The target was an acetyltransferase (GNAT) family protein from Streptococcaceae.

Target sequence: MIIRNVRPEDWVKISEIEANNFSEQEASTKEVIKERCQLIQDTFLVAEIDDQIVGYIEGPVVSQPILEDYLFQGVSKNPVIGGYIAVTSLSIDSHHQQEGIGIALLAALKDLAIAQERLGIILTCHEELISYYEMNGFTSLGLSDSKHGGSIWYLMEWKA

Starting minibinder sequence: SLSLRVIAALLNGELYFGPPDKKLKFDPSNEKKNKEEIRKRLKEFLKENNIELSEKDIERIVEEVYKEIKKFPKVPAKGDELLIKV

In silico complex, binder last:
């Protein structure tokens, strides 16, 4: 297995994984994914097995530990240092789930955040995943204001 | 290449969320037995991936993985179903 930064051309496979794993309401469009593969490569990681992308983790850098709905619509180039990586997607190909790839991608993002002198990582998750992220060093900050996909989200923070 | 943090995460994912034959049979009364099994699984992983680590780094990963499994005995069974979409 290899973990690397995304390449611009990876949007095709990433879009397939995204569409298979998320509802139409939650999934990012091909256009959004393609833009992120170009603009936020520094905070966008993929996992490969046998030269195939099997998972990814991505998010733009924000100045405050607040994850707002506009982050799912478009992104800007990240600052060189500082801020929080706001994870907007973590997804694993359905044939490679339950192999620890999600935990590995999250661990690689922590290493990347330290190397880039980020302040931390924020994400949102469903209630049933709070204990999982707590096991992975995150702290629950409570209910998020996000209504993305029509779901209820809990804000989680990992401090670098 | 894989960092020590990533190696620990992959091992933790298999031992904690993997299929029944891959899961760690955690015995809360026997730290030594749990750590011996974690170490065995780590060495198998390193060999399969042609990764060389010092014995110091191996023991650091074993301690980290043991500490997490011990602290969170009742975490959701579907670790790799942890899809984030916000």
């Amino acid at each position: 297995m290899i973990i690397r930064n995304v390449r611009p051309e990876d949007w095709v496979k990433i879009s397939e994984i995204e569409a298979n794993n998320f509802s139409e309401q939650e999934a990012s469009t091909k256009e959004v994914i393609k833009e992120r593969c170009q603009l936020i490569q520094d905070t966008f990681l993929v996992a490969e097995i046998d030269d195939q992308i099997v998972g990814y983790i991505e998010g733009p850098v924000v100045s405050q530990p607040i994850l707002e709905d506009y982050l799912f619509q478009g992104v800007s180039k990240n600052p060189v240092i500082g801020g929080y990586i706001a994870v907007t997607s973590l997804s694993i190909d359905s044939h490679h789930q339950q192999e620890g790839i999600g935990i590995a991608l999250l661990a690689a993002l922590k290493d990347l955040a330290i190397a880039q002198e980020r302040l931390g990582i924020i994400l949102t998750c469903h209630e049933e995943l709070i204990s999982y992220y707590e096991m992975n060093g995150f702290t629950s900050l409570g209910l998020s204001d996000s209504k993305h996909g029509g779901s209820i989200w809990y804000l989680m923070e990992w401090k670098a | 290449s894989l960092s020590l943090r990533v190696i620990a995460a992959l091992l933790n994912g298999e031992l904690y969320f993997g299929p029944p034959d891959k899961k760690l049979k955690f015995d809360p009364s026997n730290e030594k037995k749990n750590k011996e099994e974690i170490r065995k699984r780590l060495k198998e992983f390193l060999k399969e991936n042609n990764i060389e680590l010092s014995e110091k780094d191996i023991e650091r990963i074993v301690e980290e993985v043991y500490k997490e499994i011990k602290k969170f005995p009742k975490v959701p069974a579907k670790g790799d179903e942890l899809l984030i979409k916000v």

All structures and changes in binding described here were computed, not measured.

Trial 1 made L10G in the binder's first helix, where Leu10 lay against the target's Met1 and Ala104. With this mutation, the binder was predicted to bind far less tightly than the starting design, which remained the incumbent, the best design so far. No reliable bound structure emerged. Glycine probably cost both hydrophobic contact and helix stability.

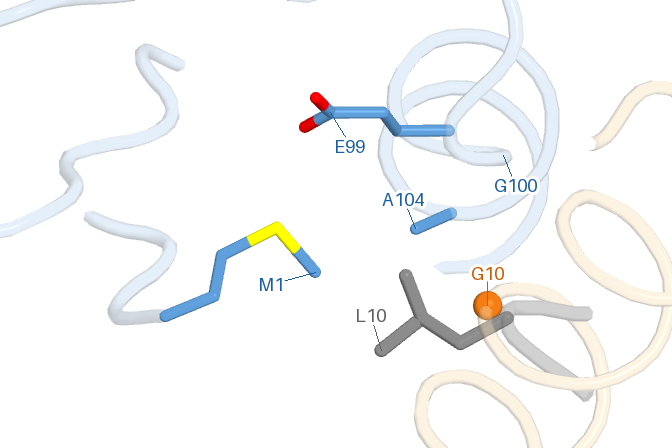
L10G near target Met1 and Ala104, with the old side chain in gray, the new residue in orange and target residues in blue. Dashes in these pictures mark polar contacts in a single prediction; only those that persist from model to model count as bonds in the text.

Trial 2 made V6A one turn earlier, where Val6 rested on the target's Ala107 and Ala108. The predicted effect on binding was strongly unfavorable. The variant could not be placed with confidence, but alanine may have been too short to fill the space over these small target residues.

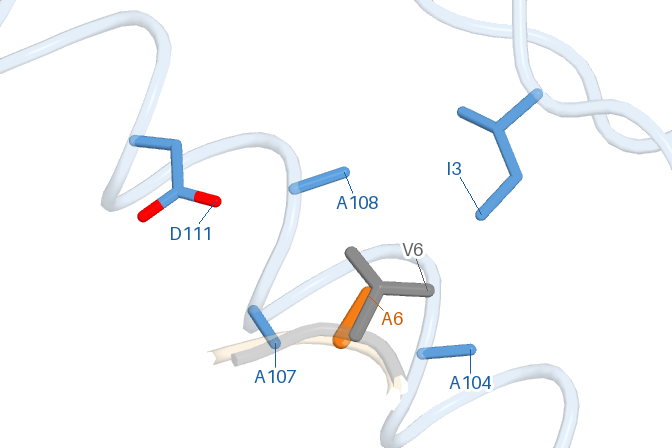
V6A near target Ala104, Ala107 and Ala108.

Trial 3 combined K78L/I84M. Lys78, in the fourth helix, grazed target Gln98. Ile84, in the binder's tail, sat among target Val87, Leu90, Leu123 and Tyr133, sharing a backbone hydrogen bond with Leu90. The pair seemed to leave predicted affinity intact, and the incumbent stayed. Leu78 reached target Glu128 and Leu129, while Met84 kept all the old contacts except Val87. Methionine plausibly suited the same hydrophobic pocket, although opposing effects could have cancelled.

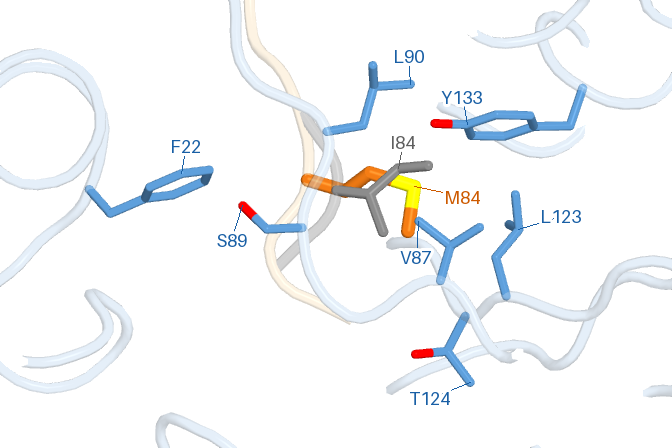
I84M among target Val87, Leu90, Leu123 and Tyr133.

Trial 4 made V6F, enlarging the valine that faced target Ala107 and Ala108. Within the binder, this change sharply decreased computed affinity. No dependable complex was obtained, but the ring was probably too bulky for a close approach between helices. Together with V6A, this suggested a narrow size requirement.

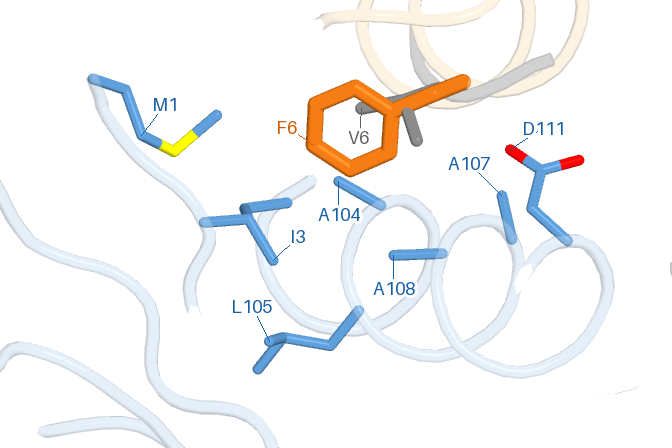
V6F laid onto the earlier design's pose, near target Ala104, Ala107 and Ala108.

Trial 5 made E68T in the third helix, where Glu68 only brushed target Met135. Where this mutation was made, predicted affinity climbed, and the variant became the incumbent. Thr68 was just as peripheral, so local contacts did not explain the gain. Elsewhere, binder Lys78 met target Glu128 and Leu129, and binder Asp80 traded contact with target Gln98 for a hydrogen bond to the backbone of Ile103. The benefit may have been indirect.

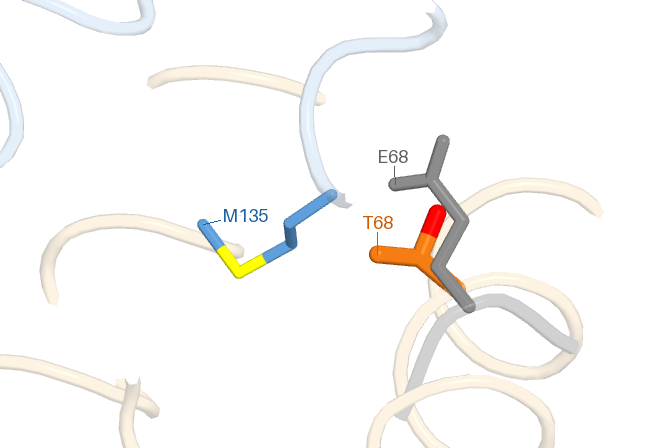
E68T beside target Met135.

Trial 6 made S3K in the loop before the first helix, where Ser3 hydrogen-bonded to target Asp111. With S3K, the modelled binder appeared to bind much less tightly than the incumbent. Lysine touched Asp111 but formed neither that bond nor a salt bridge, and binder Phe17 and Lys78 lost contacts. A short, well-placed hydroxyl apparently mattered more than an opposite charge on a long, flexible chain.

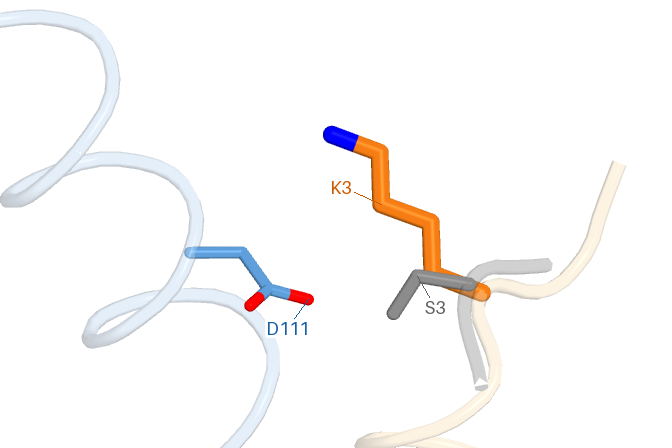
S3K beside target Asp111.

Trial 7 made F72I in a binder loop, whose Phe72 lay against target Glu134 and Met135. The change was computed to be highly unfavorable for binding. Isoleucine retained only Met135, and the fourth helix's contacts rearranged, undoing those gained with E68T. The broad ring probably covered this surface, and positioned the following segment, better than a branched side chain could.

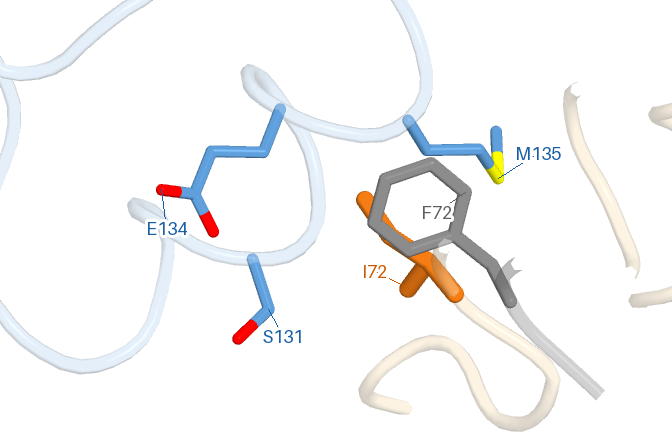
F72I near target Ser131, Glu134 and Met135.

Trial 8 combined L83N/K85H in the tail. Leu83 contacted target Asn21, Phe22 and Ser91. Lys85 formed a salt bridge with target Glu18, hydrogen-bonded to Ser28, and touched Phe22, Glu26 and Trp153. The pair seemed to enhance predicted affinity, and both mutations were carried forward. Asn83 kept leucine's neighbors and added hydrogen bonds to Asn21 and Ser91, while His85 hydrogen-bonded to Glu18 and leaned on Phe22. A better polar match may have helped, but neither mutation could be credited alone.

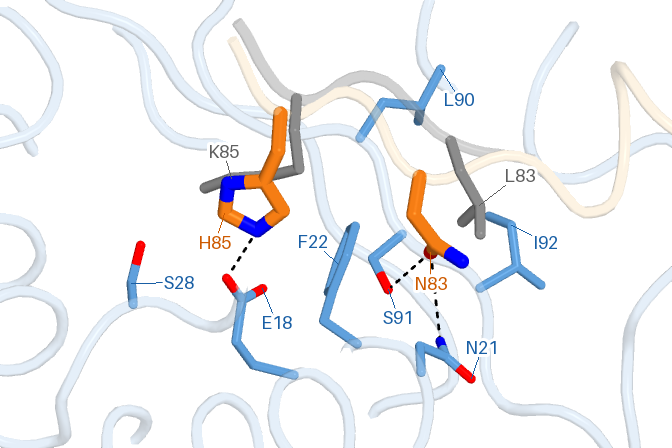
L83N/K85H near target Glu18, Asn21, Phe22 and Ser91.

Trial 9 made F17R in the first helix, where Phe17 nestled against target Gln98, Ile103 and Tyr132. This change greatly decreased the binder's expected affinity for the target. Arginine lost Ile103 and only skimmed the other two, while binder Asp80 lost hydrogen bonds to the target backbone. A charged group was probably a poor substitute for a ring beside these largely nonpolar surfaces.

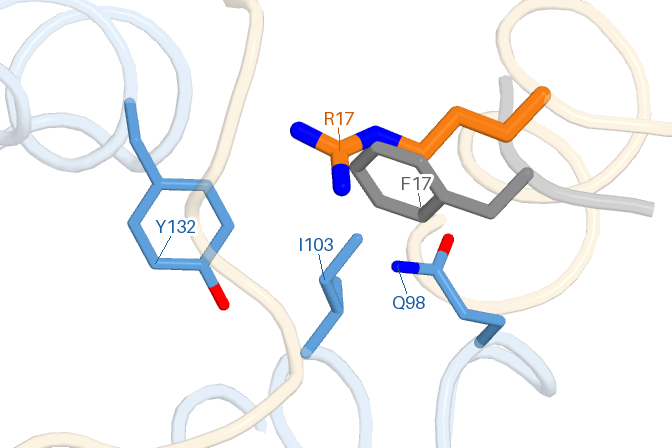
F17R near target Gln98, Ile103 and Tyr132.

Trial 10 made N12L in the same helix, where Asn12 had only marginal contact with target Ile103. Where leucine was introduced, computed affinity rose, giving a new incumbent. Leu12 still hardly reached Ile103, although binder Ala9 gained contact with target Ala104. Leucine favors helices more than asparagine does, so it may have steadied this binding helix.

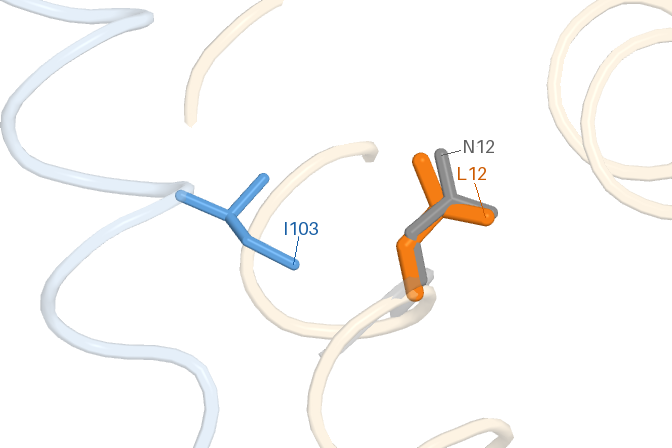
N12L beside target Ile103.

Trial 11 combined E81Y/L82Y, where the fourth helix met the tail. Glu81 touched target Gln97 and hydrogen-bonded to Gln98, while Leu82 lay at the fringe of target Leu90, Ser91 and Leu129. With both tyrosines, the binder was predicted to bind about as tightly, and neither was kept. Tyr81 contacted both glutamines and made a backbone hydrogen bond with target Ile92, while Tyr82 reached target Asn21, Phe22 and Ser91. Losses at binder Ala9, Thr68 and Asp80 may have offset these additions.

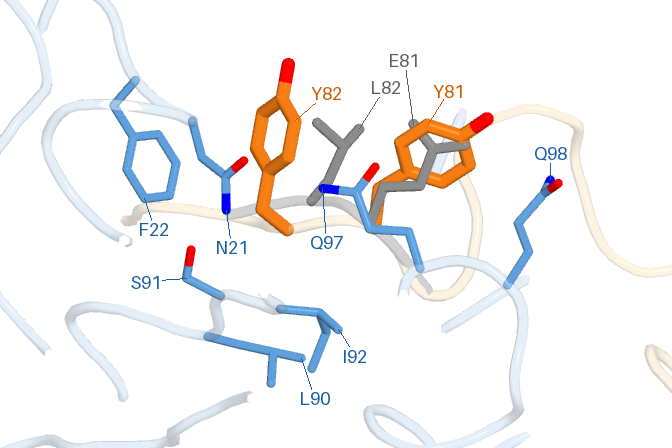
E81Y/L82Y near target Asn21, Phe22, Ile92, Gln97 and Gln98.

Trial 12 made N83G. In the current incumbent, Asn83 touched target Phe22 and shared a backbone hydrogen bond with Leu90, without its earlier bonds to Asn21 and Ser91. The mutation had essentially no effect on predicted binding, and asparagine stayed. Glycine made only glancing contact with target Phe22, Leu90 and Ser91, suggesting that the asparagine side chain contributed little.

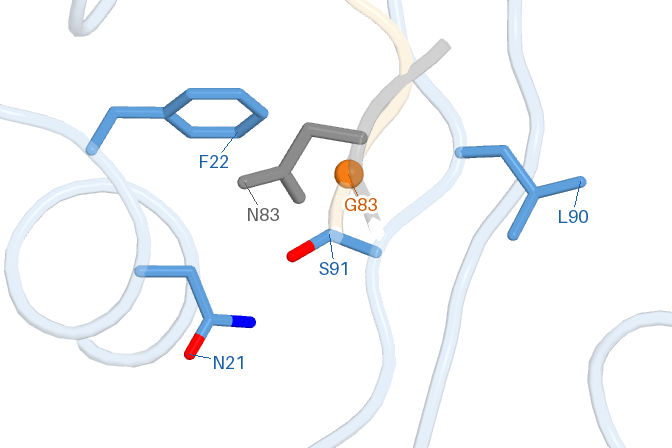
N83G near target Phe22, Leu90 and Ser91.

Trial 13 made D80I in the fourth helix, where Asp80 hydrogen-bonded to the backbone of target Gln98, Glu99, Gly100, Gly102 and Ile103. The mutation seemed to diminish modelled affinity. Isoleucine lost the whole network and merely grazed target Ile92. A carboxylate can accept hydrogen bonds from exposed backbone amides where a loop enters a helix, which likely explained why a hydrocarbon served less well.

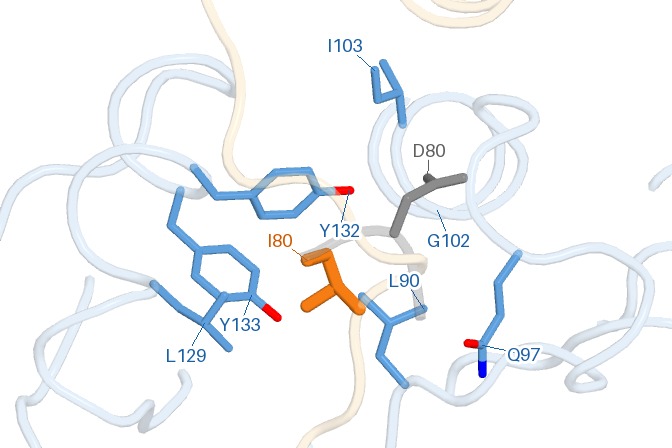
D80I near target Gln97, Gly102 and Ile103.

Trial 14 made N83M, again replacing the asparagine that met target Phe22 and the Leu90 backbone. Within the binder, this change did not appreciably alter predicted affinity, and it was not retained. Methionine preserved the backbone bond and reached target Val87 and Leu123 in place of Phe22. The position apparently accepted quite different side chains.

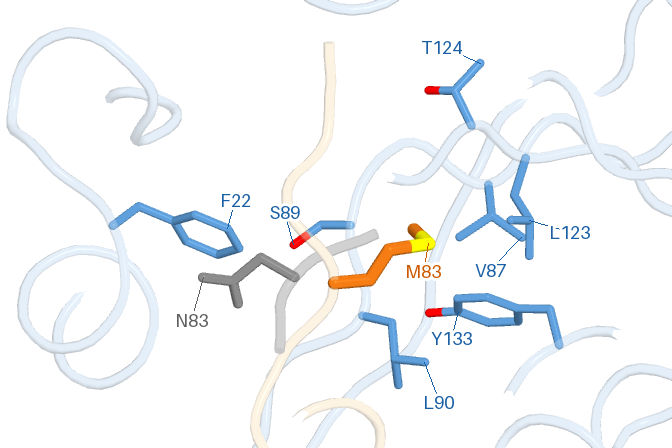
N83M near target Phe22, Val87, Leu90 and Leu123.

Trial 15 combined N83G/H85K. Asn83 contacted target Phe22 and Leu90, while His85 lay against target Phe22, Phe72, Thr88 and Ser89 and hydrogen-bonded to the Thr88 backbone. Where both mutations were made, computed affinity was roughly preserved, and the incumbent stood. Gly83 made little contact, while Lys85 restored the salt bridge to target Glu18 and the hydrogen bond to Ser28. Thus neither Asn83 nor His85 seemed indispensable. Removing Leu83 might have contributed to the gain in trial 8, but that was not tested alone.

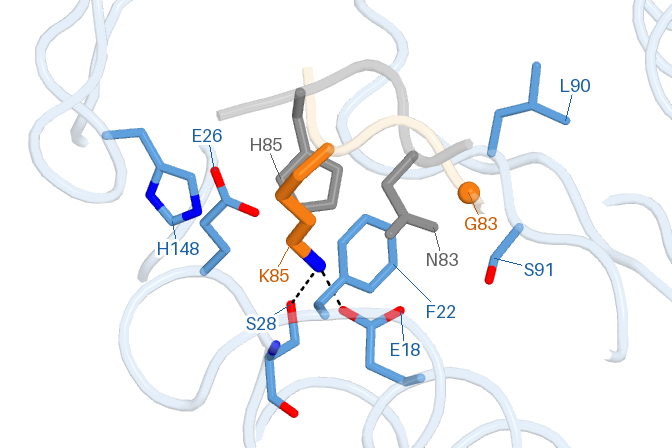
N83G/H85K near target Glu18, Phe22, Ser28 and Leu90.

The best design overall came from trial 10 and carried N12L/E68T/L83N/K85H. It was predicted to bind far better than the start, with a confidently modelled interface.

Final sequence: SLSLRVIAALLLGELYFGPPDKKLKFDPSNEKKNKEEIRKRLKEFLKENNIELSEKDIERIVEEVYKTIKKFPKVPAKGDELNIHV

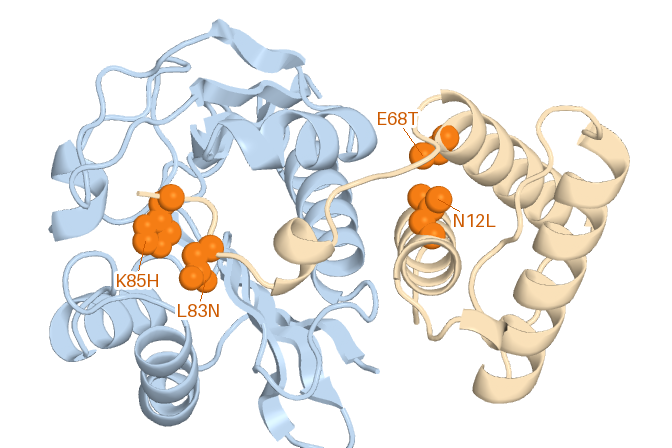
The whole final complex, with the target in pale blue, the binder in pale orange and side chains differing from the start as orange spheres.

Taken together, the predictions favored a closely fitted, hydrophobic face on the binder's first helix: a medium-sized Val6 against target Ala107 and Ala108, Leu10 against target Met1 and Ala104, and an aromatic Phe17 near target Gln98. They also favored a ring at binder position 72, over target Glu134 and Met135. The important polar anchors were short, with binder Ser3 bonding to target Asp111 and binder Asp80 to the target backbone around Gly100.

Leu12 and Thr68 were preferred at the binder's interface margins, perhaps for indirect reasons. The tail was more permissive. It did well with Asn83 and His85 together, and with hydrophobic Ile84 against target Leu90 and Tyr133, but tolerated alternatives at each position. The changes to avoid in the binder, according to the predictions, were shrinking or greatly enlarging Val6, stripping away Leu10's side chain, putting long positive residues at positions 3 or 17, and replacing either the Phe72 ring or the Asp80 carboxylate with a branched hydrocarbon.